Nanobody design against ubiquitin-conjugating enzyme E2 G2

Target sequence: MVGMALRRLMSEFKQLSKNPPEGILAGPVDEENFFEWDCLITGPEGTSFAGGLFPAKLFFNADYPLAPPKMKFTCNMFHPNIYPDGSVCISILHSGGDPTGYETSAEQWSPVQSVEKILISVLNLLAEPNVESPANVCAAKMMRENPSQFKEIAKDVVRKSLVRPELP

Starting nanobody, numbered sequentially along the chain: EVQLLESGGGLVQPGGSLRLSCAASGRTSDINILAWFRQAPGKERELVSEIFRRGSTEYADSVKGRFTISRDNSKNTLYLQMNSLKPEDTAVYYCNAFIIKRYTYIEYWGQGTLVTVSS

Predicted structure:
């Protein structure tokens, strides 16, 4: 039901707004669209993405939380588990039939999961990519075969994320 | 900088009706959601009904079919028509305004109006 999905998203928005996890900001786009959220994700310290400020979007359906949202970075990303178009591929965003082949179903979507848990999982993914089940084959191959080049490209991604056209 | 003032509470017999009003003033153009909450003695505050800027409405299951939320944008006034009142509807009723900001929100609350349903 749209009303129940909206109730759940409102509750999660209030929770995230009051107690945001480190490195994560998220909320609805505007007052008429609670099913599309803007996210801002900080590259974790000690990783190839450290210091980056990465915008993303979450797209919810009316059956949330029975189904997970879709997530898409709206900046250029170079990461084994992020498609070239920015779409995020991690187990928490999939209901059953995990395409990555992970052993534990606790990593998959269920109605007890949350936007907060999704975003924390994405932070962990930036720190620890899964090169065995790639969404970006080129990034996964480079990370395995030429990690110095991967880190160089990731630094370029970080630099480009910090260019803000409206606030020089 | 939104002020909310409720009125219309009182004592009513079971099966009766009341209409609550909430006058909003200040920067009311920013309000995304107007709502009624209630708090019965010894219980947590709970959502009763809400109305979105575009006019869609939601109701708690316990009041669905008996209560109707509405608003008059020209008067910046929110209403709650309460019919077929039951003793379990006894509570302080609060008006609430919800404003969405970038990654956060602002809420404003009225001081409440008491509704007592008793024979």
């Amino acid at each position: 039901m749209v009303g129940m999905a909206l109730r759940r998203l409102m509750s999660e928005f209030k929770q995230l707004s009051k107690n945001p996890p480190e490195g994560i900001l998220a909320g609805p786009v505007d007052e008429e669209n609670f099913f599309e959220w803007d996210c801002l994700i900080t590259g974790p310290e000690g990783t190839s993405f450290a210091g980056g400020l990465f915008p993303a979007k979450l797209f919810f359906n009316a059956d949330y939380p029975l189904a997970p949202p879709k997530m898409k970075f709206t900046c250029n990303m170079f990461h084994p588990n992020i498609y070239p178009d920015g779409s995020v591929c991690i187990s928490i965003l999939h209901s059953g039939g995990d395409p990555t082949g992970y052993e534990t179903s606790a990593e998959q979507w269920s109605p007890v999961q949350s936007v907060e848990k999704i975003l924390i999982s994405v932070l962990n993914l930036l720190a620890e990519p899964n090169v065995e089940s790639p969404a970006n084959v080129c990034a996964a191959k480079m990370m395995r075969e030429n990690p110095s080049q991967f880190k160089e490209i990731a630094k370029d991604v970080v630099r480009k994320s910090l260019v803000r056209p409206e606030l020089p | 900088e939104v002020q909310l003032l409720e009125s219309g509470g009182g004592l009513v017999q079971p099966g009766g009706s009341l209409r609550l009003s909430c006058a909003a003033s200040g920067r009311t153009s920013d309000i995304n959601i107007l709502a009624w909450f209630r708090q019965a003695p010894g219980k947590e505050r709970e959502l009763v009904s809400e109305i979105f800027r575009r006019g869609s409405t939601e109701y708690a299951d316990s009041v669905k079919g008996r209560f109707t939320i509405s608003r008059d944008n020209s008067k910046n006034t929110l209403y709650l028509q309460m019919n077929s009142l039951k003793p379990e509807d006894t509570a302080v009723y609060y008006c609430n305004a919800f404003i969405i900001k970038r990654y956060t929100y602002i809420e404003y609350w009225g001081q409440g109006t008491l509704v007592t349903v008793s024979s």

All structures and effects described here are computed predictions, and none has been checked by experiment.

Variant 1. Asparagine 32 in the binder's CDR1 is mutated to tyrosine. The asparagine hydrogen-bonds to Glu31 in a target loop and rests against it. The tyrosine variant is predicted to bind the target far worse and is dropped. No reliable bound structure emerges, possibly because an aromatic ring is too bulky for a spot that suits a short polar group.

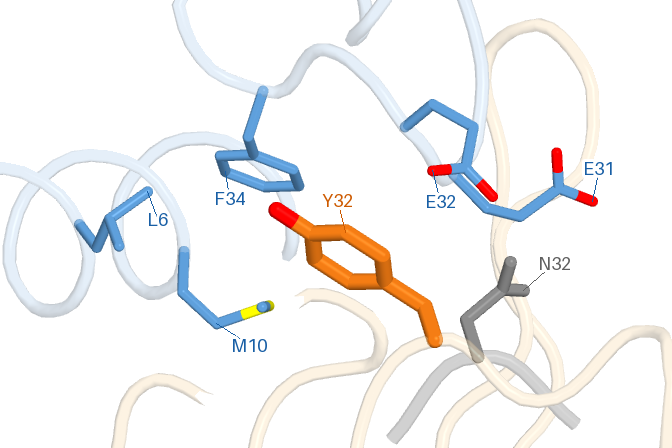
Asparagine 32 to tyrosine near target Glu31 and Glu32, with the old side chain gray, the new one orange and target residues blue. In every panel, a dashed line is a polar contact in that particular model; the text follows the consensus of the predictions, so the two can differ.

Variant 2. Tyrosine 105 in CDR3, which lies against Phe13, Lys14 and Ser17 on a target helix, becomes tryptophan. With this mutation, predicted binding is greatly reduced, and the tyrosine stays. The complex cannot be modelled with confidence. The larger double ring may not fit along the helix.

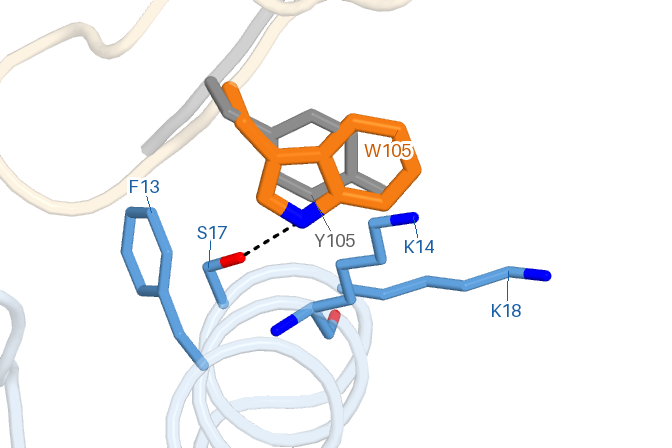
Tyrosine 105 to tryptophan, with target Phe13, Lys14, Ser17 and Lys18.

Variant 3. Phenylalanine 98 in CDR3 is changed to isoleucine. Its ring covers Met10, Phe13 and Lys14 of the same target helix. In the modelling, the mutation appears to boost binding, and this becomes the best design so far. Ile98 only grazes Met10. Elsewhere, binder Phe52 now meets target Glu32, and binder Tyr105 trades its packing on Ser17 for a backbone hydrogen bond to it. Lost contact at 98 does not explain a gain, but replacing the rigid ring may let the surrounding loops settle better.

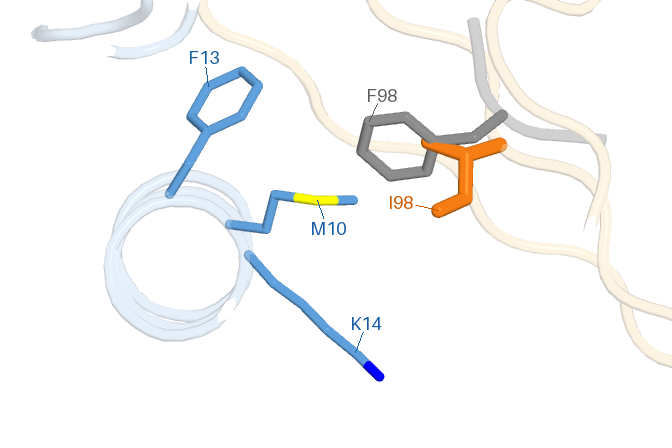
Phenylalanine 98 to isoleucine, with target Met10, Phe13 and Lys14.

Variant 4. Two CDR3 mutations come together, isoleucine 98 to phenylalanine and isoleucine 99 to valine. Ile98 brushes target Met10, while Ile99 has no lasting contact with the target. Against the best design so far, the variant loses heavily on predicted affinity and is discarded. It yields no dependable pose. The starting design does dock with Phe98 and differs only at 99, which suggests that Ile99 helps support the loop.

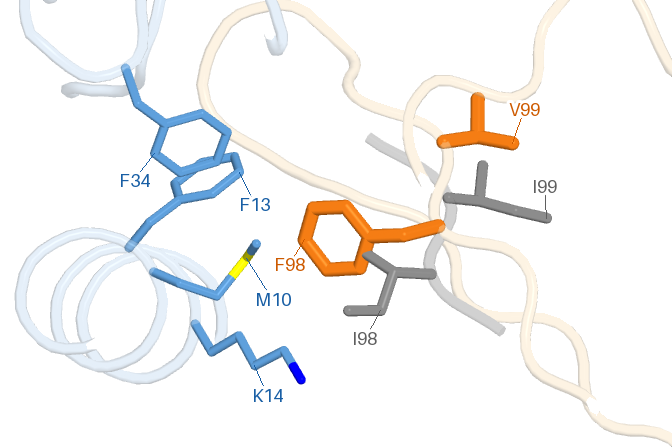
Isoleucine 98 to phenylalanine and isoleucine 99 to valine, with target Met10, Phe13, Lys14 and Phe34.

Variant 5. Tyrosine 105 is mutated to serine. The tyrosine leans on target Phe13 and Lys14, and its backbone hydrogen-bonds to Ser17. If the binder takes on this mutation, its engagement with the target is expected to be severely impaired, so it is not kept. No convincing complex forms. Serine could still make the backbone bond, so the missing ring is the likely cause.

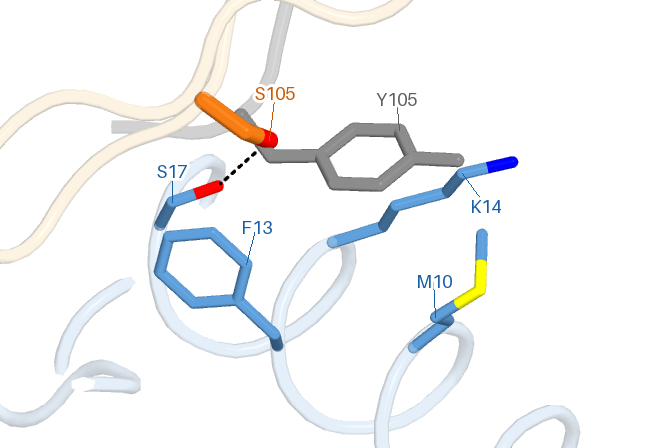
Tyrosine 105 to serine, with target Met10, Phe13, Lys14 and Ser17.

Variant 6. Arginine 53 in CDR2 becomes glycine, and glutamate 107 in CDR3 becomes glutamine. Arg53 sits at the edge of target Glu31 and Glu32, and Glu107 forms a salt bridge with target Lys14. Against the best design so far, the pair is predicted to lose on binding by a wide margin, and neither is retained. The binder's placement becomes uncertain. Each mutation removes a charge complementary to the nearby target surface, and glycine may also loosen CDR2, but their effects cannot be separated.

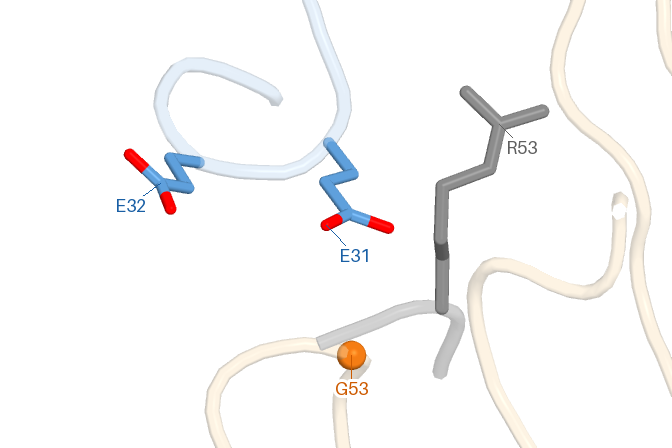
Arginine 53 to glycine, with target Glu31 and Glu32.

Variant 7. Phenylalanine 52 in CDR2 is changed to tyrosine, and threonine 104 in CDR3 to isoleucine. Phe52 rests on target Glu32, and Thr104 skims Phe13 and Ser17. The variant is predicted to bind the target about as well, and the best design so far stands. Both new residues keep the old contacts, and binder Tyr105 additionally reaches target Met10. Neither the added hydroxyl nor the more hydrophobic side chain seems to find a new partner.

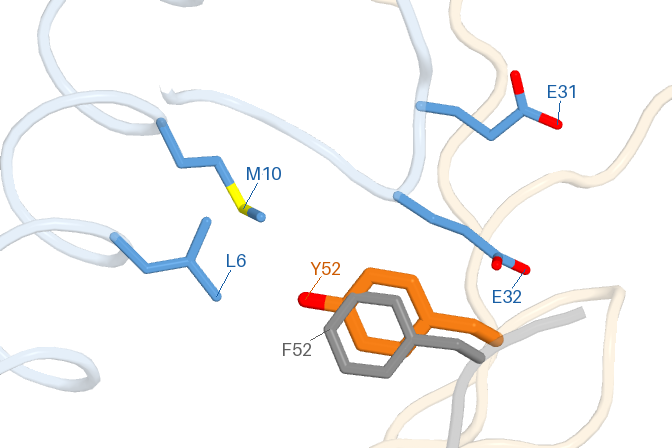
Phenylalanine 52 to tyrosine, with target Leu6, Met10, Glu31 and Glu32.

Variant 8. Tyrosine 103 in CDR3, which lies on Leu25, Ala26 and Asp38 of the target's strands, is mutated to histidine. With histidine in place, modelled binding is sharply reduced, and the mutation is dropped. There is no trustworthy pose to inspect. A smaller, more polar ring is probably a poor cover for the leucine and alanine.

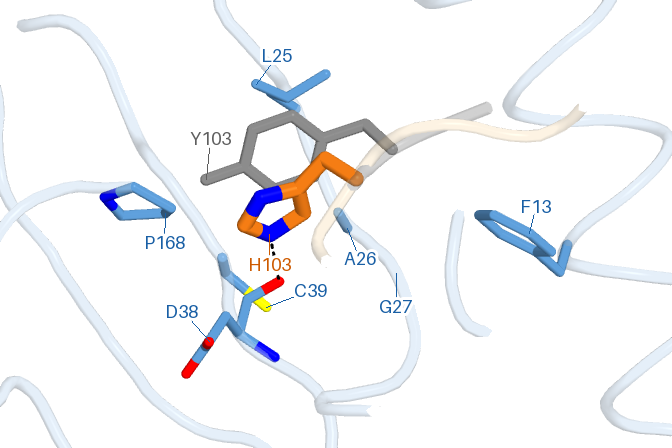
Tyrosine 103 to histidine, with target residues including Leu25, Ala26, Asp38 and Cys39.

Variant 9. Tyrosine 103, on that same patch of target Leu25, Ala26 and Asp38, is changed to phenylalanine. The mutation appears to boost predicted binding and is carried forward. Phe103 keeps those contacts and also reaches target Leu40. Taken with the histidine result, this suggests that the patch prefers a nonpolar six-membered ring, which can settle among the leucines without a hydroxyl to accommodate.

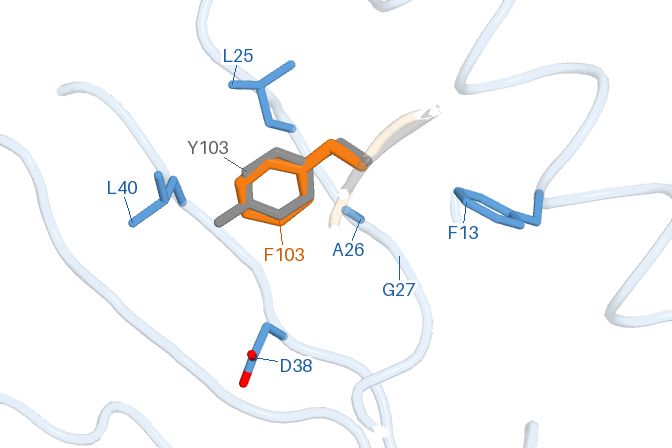
Tyrosine 103 to phenylalanine, with target residues including Leu25, Ala26, Asp38 and Leu40.

Variant 10. Arginine 54 in CDR2 becomes serine. The arginine lies along target Glu32 and hydrogen-bonds to it through its own backbone. Against the best design so far, the variant loses on computed affinity, so Arg54 remains. Ser54 keeps the backbone bond and adds a side-chain hydrogen bond to Glu32, but gives up the packing. That bond probably does not make up for a long, positive side chain beside an acidic loop.

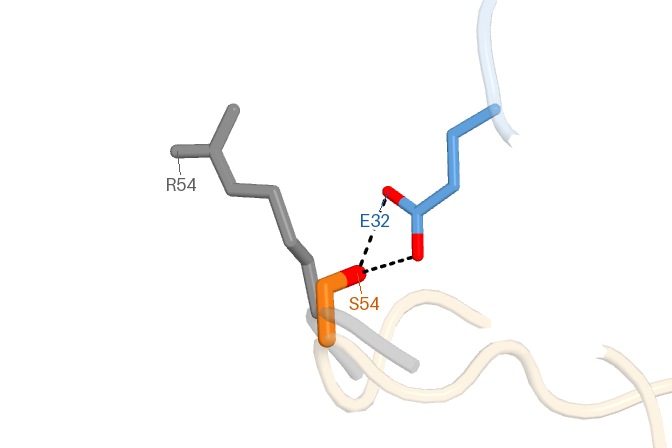
Arginine 54 to serine, with target Glu32.

Variant 11. Tyrosine 105, with its ring on target Phe13 and Lys14 and its backbone bonded to Ser17, is mutated to aspartate. If the binder takes on this mutation, its predicted engagement with the target is badly impaired, and the variant is set aside. No well-defined complex results. Aspartate might in principle pair with Lys14, but it cannot cover Phe13. With tryptophan and serine also faring poorly, the site seems to need a ring of about tyrosine's size.

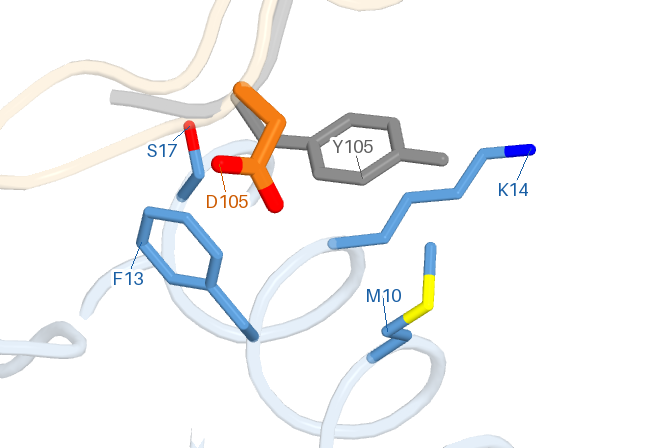
Tyrosine 105 to aspartate, laid onto the earlier design's pose, with target Met10, Phe13, Lys14 and Ser17.

Variant 12. Asparagine 32 is changed to serine, and phenylalanine 52 to arginine. Asn32 touches and hydrogen-bonds to target Glu31, while Phe52 rests on Glu32. Against the best design so far, the pair is predicted to win on binding, and both mutations are kept. Ser32 preserves the asparagine's contacts. Arg52 still lies on Glu32 and adds a hydrogen bond to the backbone of Glu31. A positive charge plausibly suits this acidic loop, although neither mutation is tested alone.

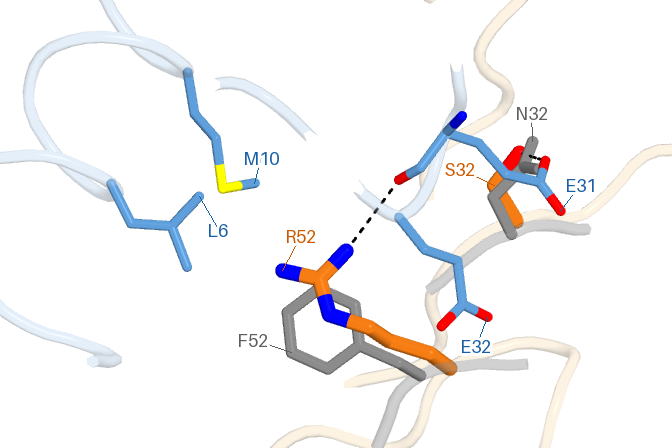
Phenylalanine 52 to arginine and asparagine 32 to serine, with target Leu6, Met10, Glu31 and Glu32.

Variant 13. Tyrosine 59 in CDR2, which makes no persistent contact with the target, becomes serine. The variant is expected to bind about as well and is not adopted. Ser59 makes only a glancing contact with target Met1. The position probably lies too far toward the rim to matter much.

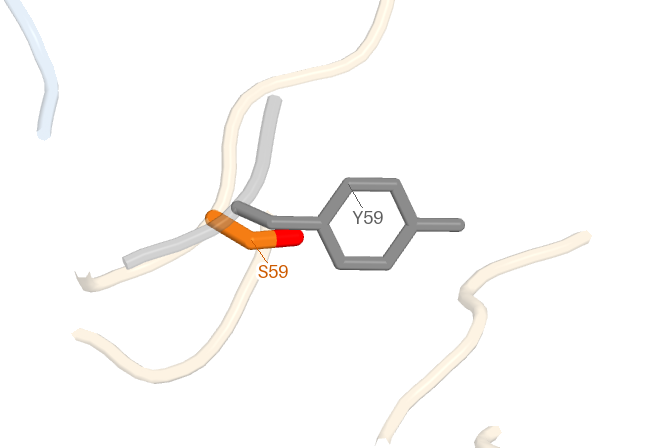
Tyrosine 59 to serine, with no target residue near enough to be drawn.

Variant 14. Isoleucine 98, in light contact with target Met10, is mutated to methionine. With this mutation, predicted binding is enhanced, giving a new best design so far. Met98 lies against Met10, Phe13 and Lys14. Binder Ile33 and Arg52 gain packing on target Glu31, and framework Leu47 on target Arg7, while binder Ser32 loses its hydrogen bond to Glu31. A flexible, unbranched chain may recover the reach of the original phenylalanine without the bulk of its ring.

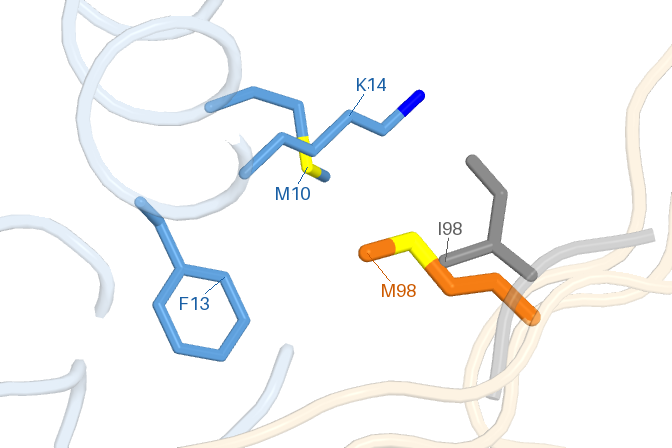
Isoleucine 98 to methionine, with target Met10, Phe13 and Lys14.

Variant 15. Arginine 52 is changed to phenylalanine, and isoleucine 100 in CDR3 to threonine. Arg52 lies on target Glu31 and Glu32 and bonds to the Glu31 backbone, while Ile100 nestles against Phe13, Glu31 and Phe34. In the modelling, the pair appears to compromise binding and is dropped. Phe52 touches Leu6 and Glu32 but lacks the hydrogen bond, and Thr100 only skims the isoleucine's partners. Binder Ile33 loses Glu31, and Met98 loses Met10. New polar links from binder Ser32, Arg53 and Arg54 to the two glutamates apparently do not compensate. Either mutation could be responsible.

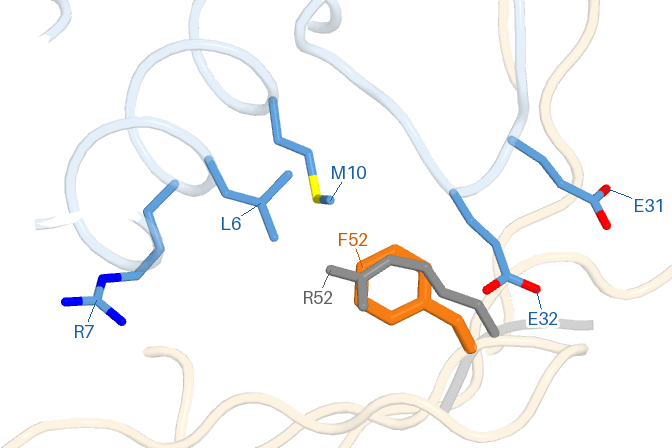
Arginine 52 to phenylalanine, with target Leu6, Arg7, Met10, Glu31 and Glu32.

Variant 16. Isoleucine 100, set against target Phe13, Glu31 and Phe34, becomes leucine. Against the best design so far, the variant loses on predicted affinity and is not kept. Leu100 holds both phenylalanines but leaves Glu31. Binder Arg53 also loses its packing on Glu31, and Met98 pulls away from target Phe13 and Lys14. The different branching may disturb neighboring side chains.

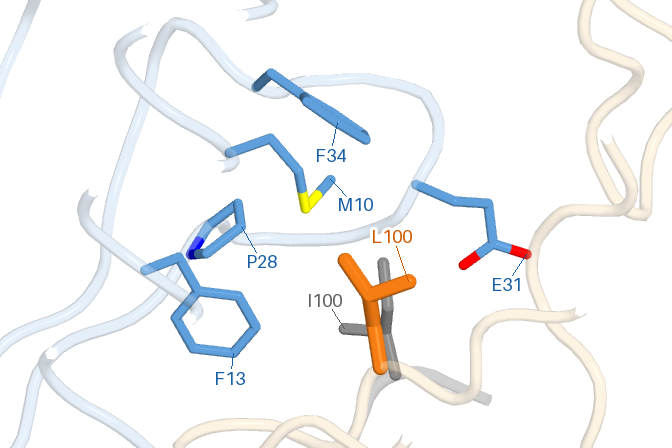
Isoleucine 100 to leucine, with target Met10, Phe13, Pro28, Glu31 and Phe34.

Variant 17. Tyrosine 59 to serine is combined with isoleucine 100 to leucine. Tyr59 has no steady partner on the target, and Ile100 touches Phe13, Glu31 and Phe34. If the binder takes on both, its modelled engagement is roughly preserved, and the best design so far is unchanged. Ser59 stays clear of the target. Leu100 keeps all the isoleucine's contacts here, though Met98 again loses Phe13 and Lys14. The contacts do not clearly explain why the pair fares better than leucine alone, so leucine's cost may depend on context.

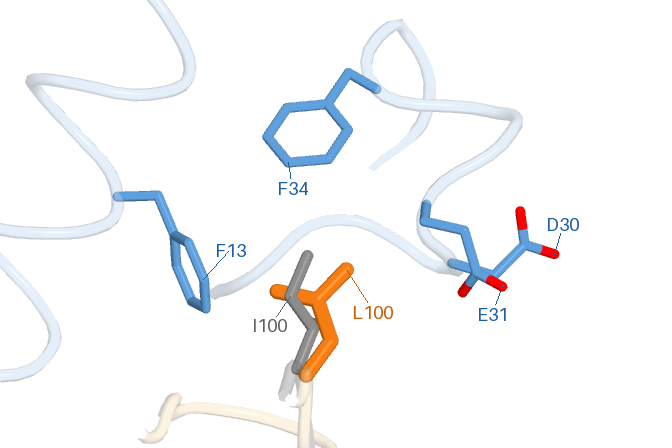
Isoleucine 100 to leucine, with target Phe13, Asp30, Glu31 and Phe34.

The best design overall is variant 14, which carries Ser32, Arg52, Met98 and Phe103. It is predicted to bind far better than the starting design, and its interface is modelled with confidence.

Final sequence: EVQLLESGGGLVQPGGSLRLSCAASGRTSDISILAWFRQAPGKERELVSEIRRRGSTEYADSVKGRFTISRDNSKNTLYLQMNSLKPEDTAVYYCNAMIIKRFTYIEYWGQGTLVTVSS

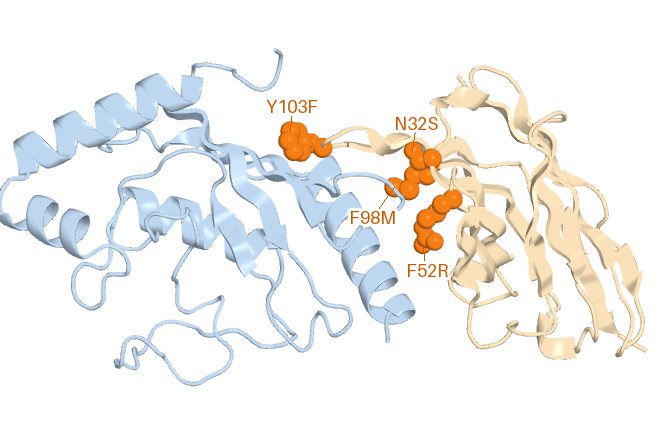
The final complex, with the target pale blue, the binder pale orange and the side chains that differ from the start shown as orange spheres.

The predictions favor a hydrophobic CDR3 spread across the target's helix and strands. On the helix, target Met10, Phe13 and Lys14 are best served by a flexible methionine at binder position 98 and a tyrosine at 105. Isoleucine at 100 links target Phe13 to Phe34, and the strand patch of Leu25, Ala26, Asp38 and Leu40 prefers phenylalanine at 103.

Around this core, the predictions favor complementary charge. The target's acidic loop of Asp30, Glu31 and Glu32 is met by binder arginines at 52, 53 and 54, with a small polar residue at 32. In the final model, binder Glu107 pairs with target Lys14, Glu50 with Arg7, and Arg102 with Asp38, although none of these salt bridges is tested on its own.

The predictions argue against tyrosine at 32, histidine at 103, serine at 54, and tryptophan or small polar residues at 105. They also suggest leaving Ile99 and Ile100 alone and not removing the charges at 53 and 107 together. Position 59 tolerates serine but offers no clear gain.